Shaping a minibinder for an SsgA family regulator

A tryptophan on a beta strand is the most distinctive residue of this site, a largely hydrophobic patch with a histidine and a few acidic loop residues around it. The target is an SsgA family sporulation/cell division regulator from an Actinomycetes bacterium.

Target sequence: MSTQASLSQDLDVLLVVDNEPALPVRTKVAYAGEDPLAVTMTFMAADHGVRWTIARDLLWDGMKTPVGDGDVHVEPHEDGVHLLLHTPGGTAHFAIDVVDLARFLDKTNTIVERGREDAVLDNDLDRTIAELFGAA

Starting binder, 71 residues: SNGLLLMLFALYIQLERLEENKEDKEKNKKKARRIMAALDKMEEEVEERGSEEEREFFEELREIAEEIINQ

Folding the sequences together gives this model.
């Protein structure tokens, strides 16, 4: 697949609530080769939707060991991969099915291989520079 | 910010569940009061840095929680 390819699919996600059964949340996850460092999650309910952009590496590393970047943390648990966002009003806490997440991330790897994101970005810059300076 | 909207969304999902579980009004009121307290902690950020969408959503959540508390 080329760097202009994109991928979008449904993802099984639960909102984790203290001392209560977790709540299903309709969620889509997306990746595009032209933005190779980022994954976009869209959480949906009734009339509301929220788009959240997170580093692909954070999700990948967080499947194996707890990792964090500022207020955002990703952690492996027995019931899934947990995404935590800390705010003044509390923590928004989601559990993501690990099999679904792993399959999604593997698919993104066929678009832009992990560790080769800079090569994609460097090629786009080189093309832009060549066009600006007329290298022909 | 994306973090503000996502937290409001998480509180919305919890409120929606309370409206679906109507069997224990006093338990639902207690949970709605906890959600109202979370909204109160977010109020300054919403007023200072919130988008119009975030402010409207914040007020919608307060109205839903108040309706449950006053049942």

Helix 1 of the binder lies against the target's strands, while helix 2 reaches target E20 and G89 and helix 3 meets target H48. Every binding verdict here is computed from predicted structures, and nothing is measured. Each step applies its swaps to the current lead, initially the starting binder.

1. Versus the current lead, E16P+E45F+F57L+E60Q is predicted to bind far worse. No reliable pose emerges, so the new contacts are unknown. Binder E16 only grazes target A45 and A46, but a proline there could distort helix 1. F57L and E60Q also alter both helix 3 partners of target H48.

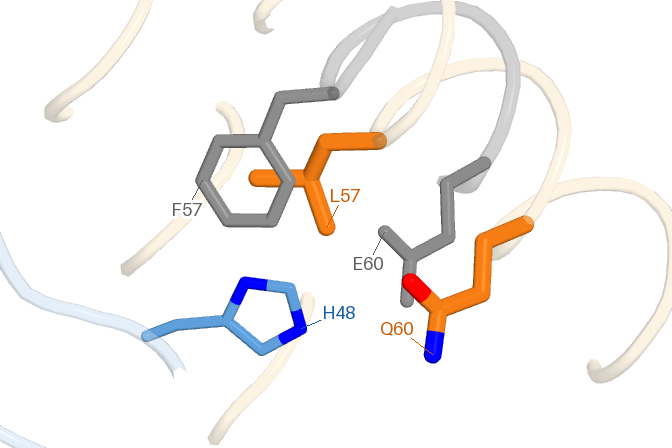
F57L and E60Q beside target H48, with old side chains in gray, new ones in orange and target residues in blue. Each close-up shows one of several predicted models, with close polar atoms joined by dashes; the text counts only contacts that most of the models share.

2. Under S1N+I13V, modelled binding is better, and this becomes the current lead. Where S1 has no lasting contact, N1 rests against target W52 and hydrogen bonds to the backbone of target T53. The smaller V13 keeps target L15 and L23 and adds V25. An anchored N-terminus and a closer hydrophobic fit are both plausible contributors.

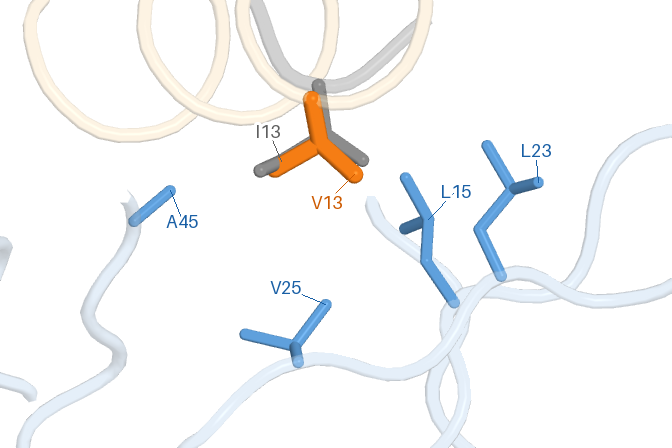
I13V with target L15, L23, V25 and A45.

3. Computed for N1I+N2V+M7K+K31N: much weaker binding. The binder cannot be placed with confidence. Isoleucine has no side-chain group to bond to target T53, lysine brings a charge to where M7 lies along target T87 and G89 to T91, and asparagine cannot make K31's salt bridge with target E20. The blame could be shared.

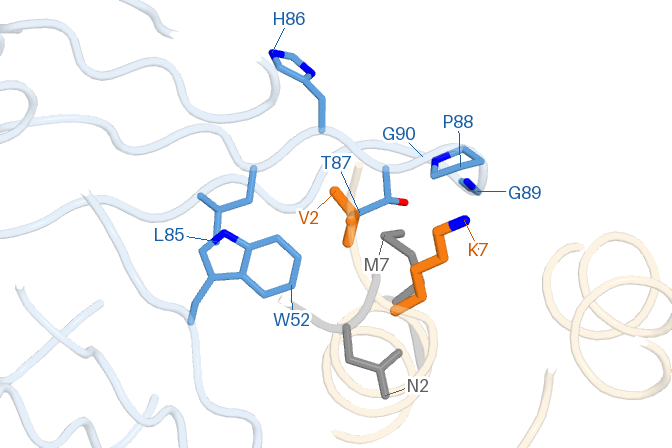
M7K and N2V, overlaid on the lead's pose, with target W52, L85, H86, T87, P88, G89 and G90.

4. Checked in silico, V13E+Q14E+E16I+E60Q looks like a major downgrade, and it yields no trustworthy pose. In the lead, V13 and Q14 cover target L15, V17, L23 and V25. Two carboxylates would probably be costly to bury there, since those side chains offer nothing to replace the lost water.

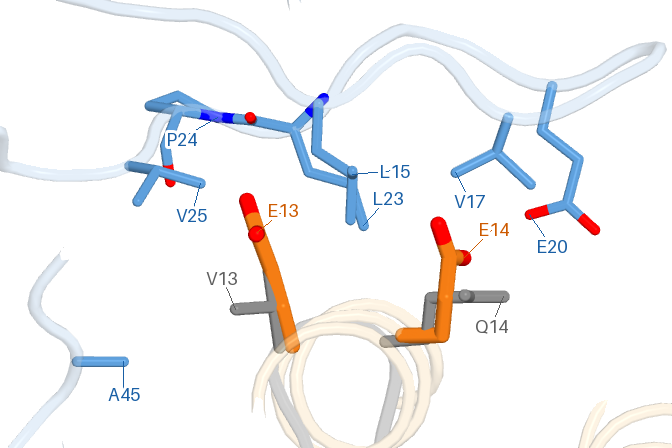
V13E and Q14E, overlaid on the lead's pose, with target L15, V17, E20, L23, P24, V25 and A45.

5. If N2D+G3P+L11Y+R17Y is introduced, the predicted verdict is improvement, and all four swaps join the current lead. G3 hardly reaches target W52 and T87, whereas P3 sits against both, and proline is well suited to a helix's first turn. Y17 keeps target L23 but gives up arginine's hydrogen bond to the target P24 backbone. D2 and Y11 only brush target W52 and G89, respectively. P3 is an appealing explanation, though it is not tested alone.

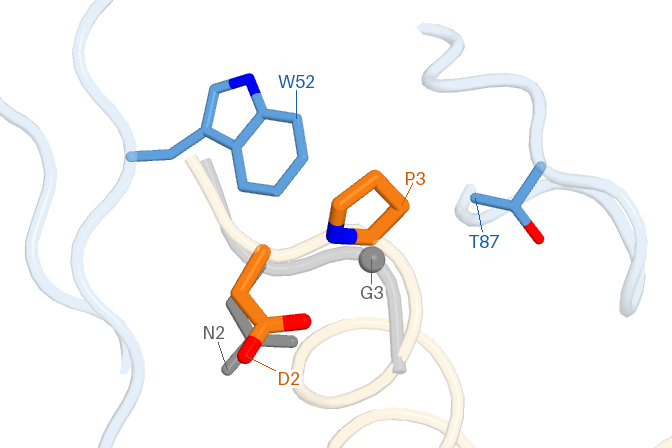
G3P and N2D with target W52 and T87.

6. The binder receives F9M+Y12T+K31Y+R49Y, and the computed outcome is a decline. F9 spans target V25, F43 to A45 and H48 to V50, while M9 retains only F43, A45 and V50. T12 loses target A46 and H48, and the K31 salt bridge and E60 hydrogen bond disappear. Removing two neighboring rings probably leaves this patch poorly covered.

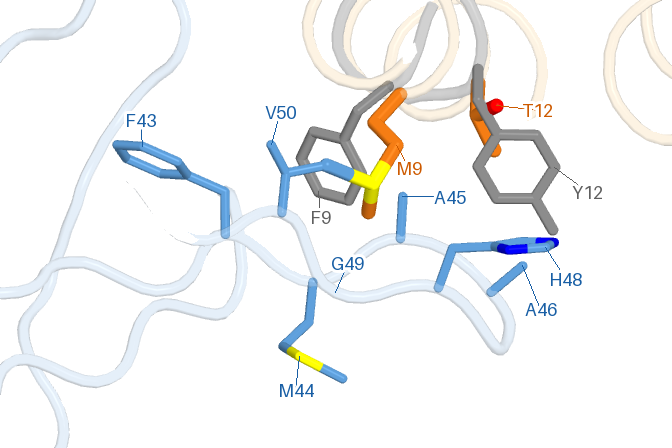
F9M and Y12T with target F43, M44, A45, A46, H48, G49 and V50.

7. Versus the current lead, F9Y+V13I+E16R+F57L is expected to bind far worse. Y9 loses target V25, F43, M44 and G49, suggesting that its hydroxyl fits badly in this nonpolar spot. Binder positions 57 and 60 both let go of target H48. I13 adds target A45, and R16 finds no steady partner.

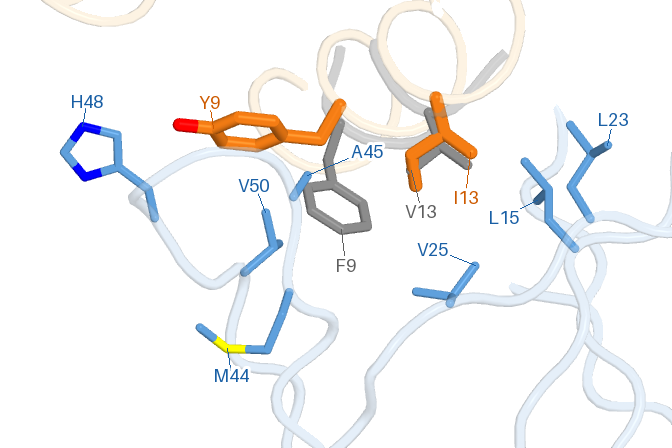
F9Y and V13I with target L15, L23, V25, M44, A45, H48 and V50.

8. Under E16S+K31V+E45L+E60L, predicted binding is essentially unaffected, so the lead stays. V31 gives up the salt bridge to target E20, and L60 the hydrogen bond to target H48. Binder K27 now pairs with E20, which may compensate. Neither original polar contact looks indispensable.

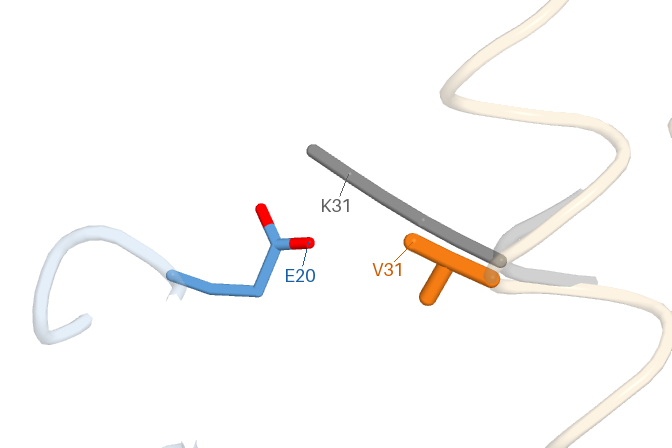
K31V with target E20.

9. Computed for E45L+F57L: roughly unaltered binding. L57 leans on target H48 as phenylalanine does, so an aromatic ring seems optional here. L45 picks up target P88 without an evident net benefit, and neither swap is kept.

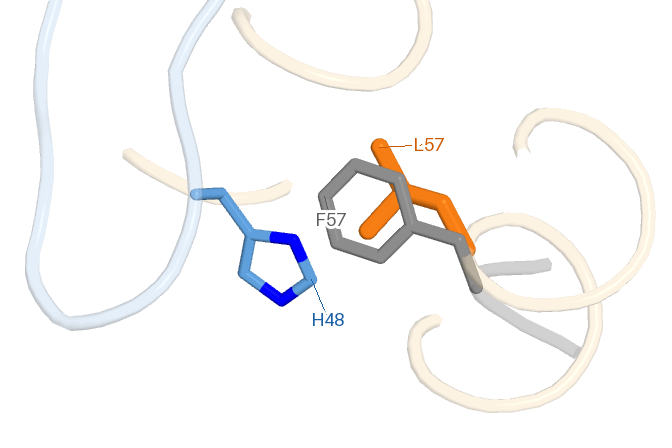
F57L with target H48.

10. Checked in silico, D2S+F9L+F57W+E60A looks like a downgrade. L9 reaches only target F43, A45 and V50. W57 still meets target H48, but binder positions 9, 12 and 60 all lose it, while S2 skims target W52 as before. The combined loosening around the histidine may matter more than any single swap.

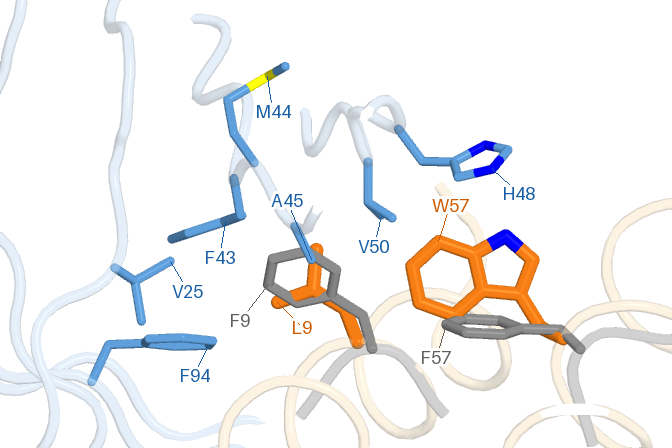
F9L and F57W with target V25, F43, M44, A45, H48, V50 and F94.

11. If N1V+P3F+L6F+E45L is introduced, the modelled verdict is severe impairment. V1 loses the hydrogen bond to target T53. F3 leaves target W52 for D71, V72 and L85, and F6 trades target A92 for F43 and R51. The new rings touch plenty of surface, but their bulk may keep helix 1 from seating well.

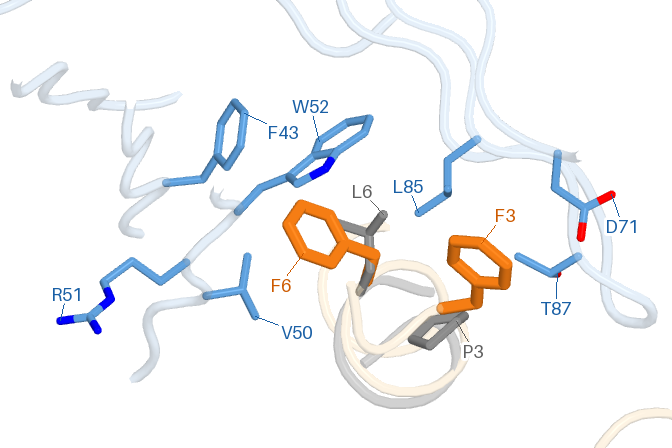
L6F and P3F with target F43, V50, R51, W52, D71, L85 and T87.

12. The binder receives A38K+I64L, and the predicted outcome is no real change. These positions, in helices 2 and 3, have no steady target contact before or after, which probably explains the indifference. The lead stays.

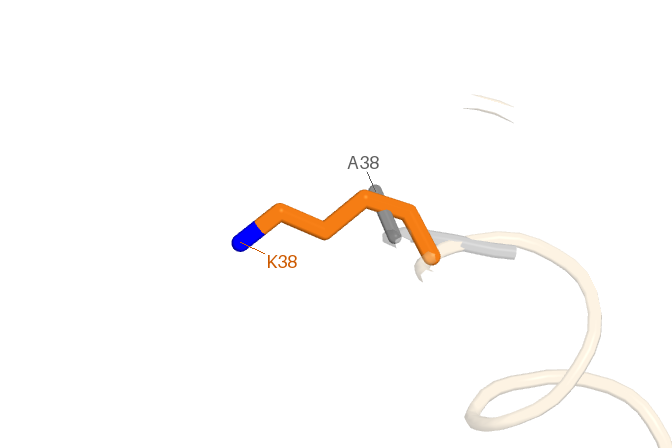
A38K, with no target residue near enough to draw.

13. Versus the current lead, N1L+P3Y is predicted to bind worse. L1 stays against target W52 but loses the bond to the T53 backbone. Y3 keeps target T87 and exchanges W52 for L85. As in step 11, the asparagine and proline pair appears to suit this corner better than a nonpolar residue and a large ring.

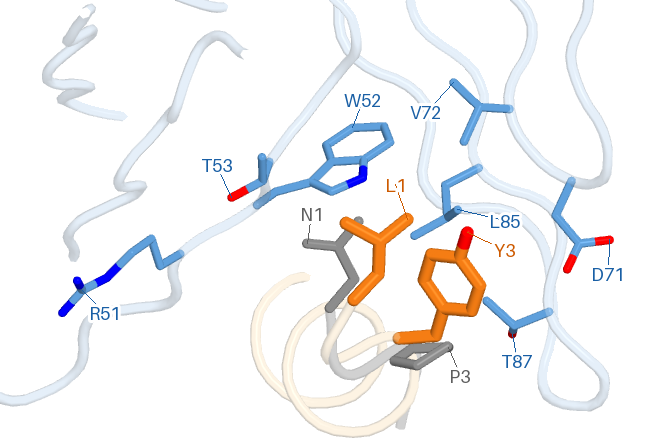
P3Y and N1L with target R51, W52, T53, D71, V72, L85 and T87.

14. Under L6M+F9M+M42Q+F57S, computed binding is far worse. M6 keeps most of leucine's partners, but M9 sheds target V25, M44, H48 and G49 while gaining F94. S57 also leaves target H48, and Q42 merely grazes target G89. Two flexible methionines may fill the central patch less firmly, with serine removing support at its edge.

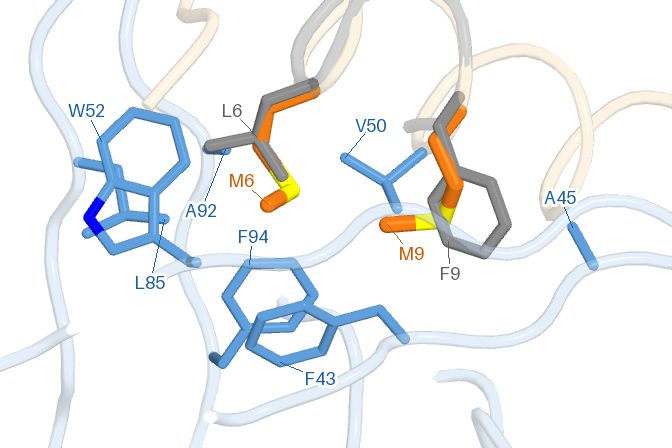
F9M and L6M with target F43, A45, V50, W52, L85, A92 and F94.

15. Computed for Y17L+F57Y: weaker binding. L17 still meets target L23 and Y57 still meets target H48, so their own contacts don't explain it. The cost may be indirect, since binder Q14 loses L23 and binder E60 loses its hydrogen bond to H48.

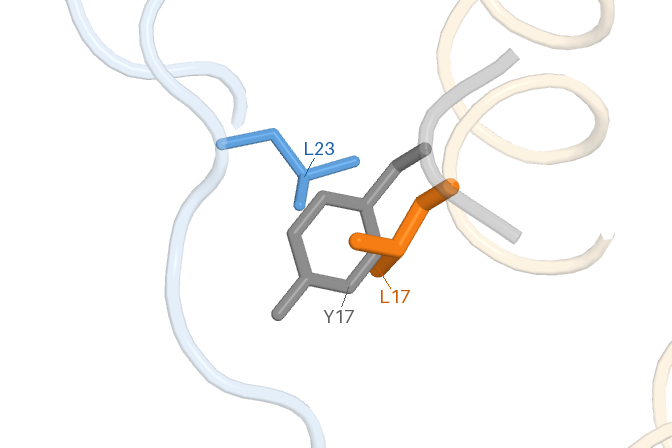
Y17L with target L23.

16. Checked in silico, R34F+E45Q+F57I+E60D looks like a downgrade. I57 keeps target H48, but the shorter D60 no longer bonds to it, and F34 drops a faint contact with target E20. Binder M7 also loses target T91. Step 8 tolerates losing the H48 bond, so the cause is unclear.

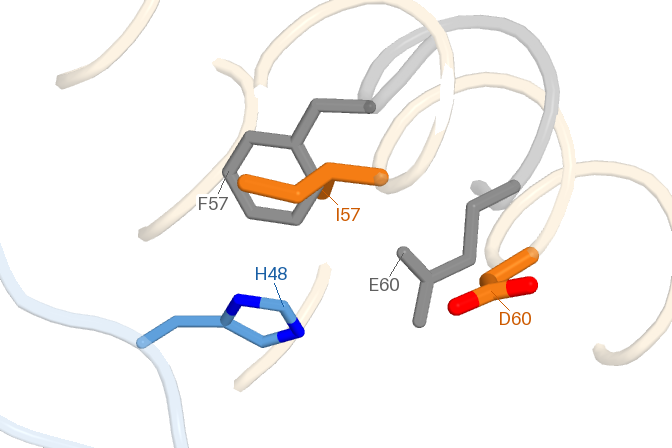
F57I and E60D with target H48.

17. If L5V+F9L is introduced, the predicted verdict is little or no change, and the lead stays. V5 keeps target V50. L9 covers less than phenylalanine but holds target F43, M44, A45 and G49. Leucine can apparently serve here in some combinations, which argues against blaming it alone for step 10.

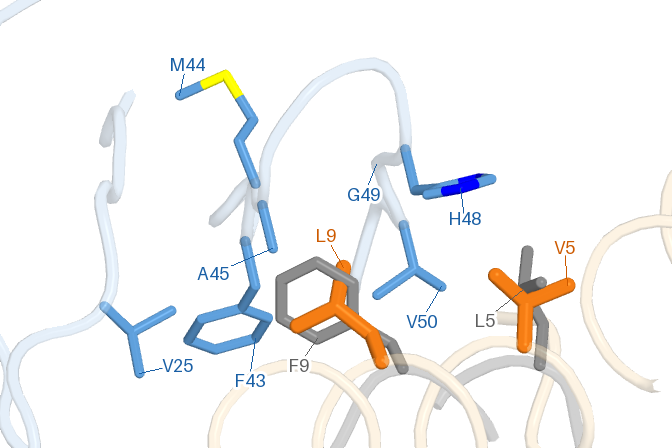
F9L and L5V with target V25, F43, M44, A45, H48, G49 and V50.

18. The binder receives D2E+R49E, and modelled binding is about the same. E2 lightly touches target V50 as well as W52, and binder position 49 has no steady partner either way. Both seem peripheral, and neither swap is kept.

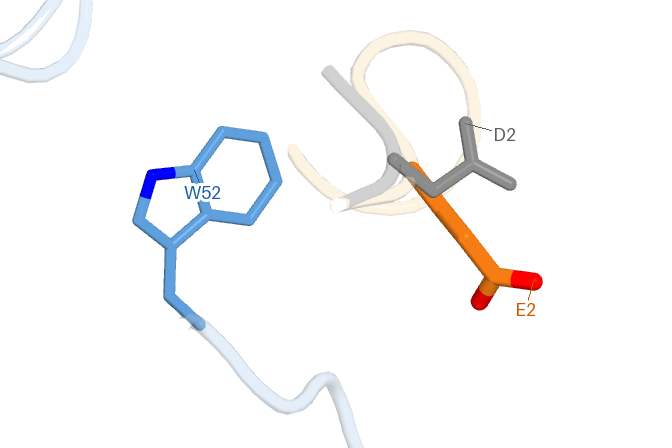
D2E with target W52.

19. Versus the current lead, Y12H+K31Y is expected to bind about equally well. H12 keeps target A45 and H48 but not A46, and Y31 lies against target E20 without a salt bridge. K31Y is tolerated here, which points toward F9M and Y12T as the likelier trouble in step 6.

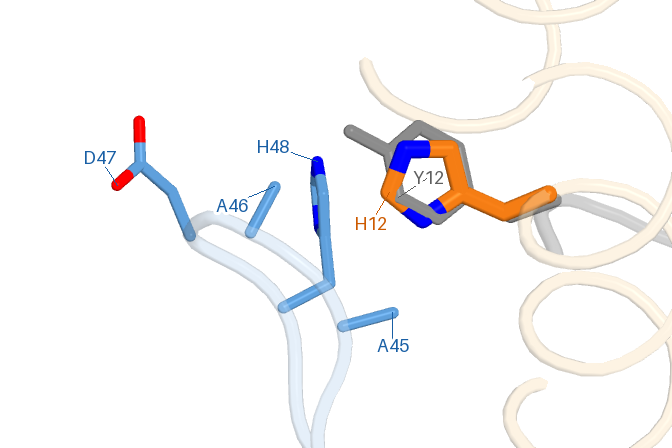
Y12H with target A45, A46, D47 and H48.

The best design overall is the lead from step 5, carrying S1N+N2D+G3P+L11Y+I13V+R17Y. It is predicted to bind far better than the start, with a confidently modelled interface.

Final sequence: NDPLLLMLFAYYVQLEYLEENKEDKEKNKKKARRIMAALDKMEEEVEERGSEEEREFFEELREIAEEIINQ

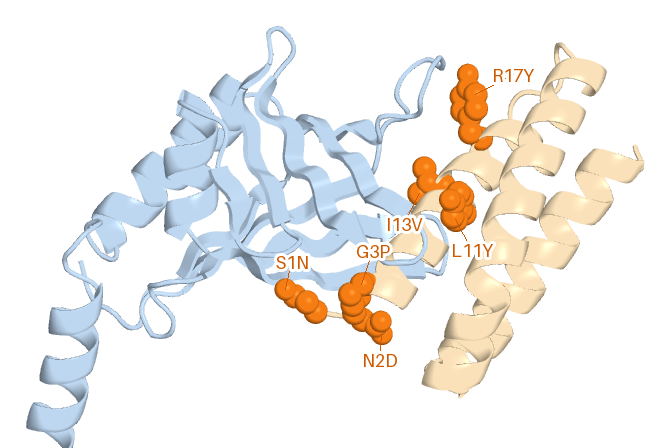
The final complex, with the target pale blue, the binder pale orange and side chains that differ from the start as orange spheres.

For this target, the predictions favor a closely fitting, mostly nonpolar face on helix 1. Binder L6 sits on target V50, W52, L85, A92 and F94, and binder F9 covers the patch around target F43 and A45, with leucine a context-dependent substitute. Binder M7 lies along the turn around target G89, while A10, V13, Q14 and Y17 cover the hydrophobic stretch around target L15 and L23. At the N-terminus, they favor N1 bonding to the target T53 backbone together with a compact P3 against target W52.

Around target H48, they favor a ring at binder position 12, tyrosine or histidine, and phenylalanine or leucine at 57. The polar contacts of binder K31 and E60 appear replaceable.

The things to avoid are inferred from combined swaps: charges at binder positions 7, 13 and 14, proline in the middle of helix 1, a nonpolar residue at 1, aromatics at 3 or 6, and methionine or tyrosine at 9.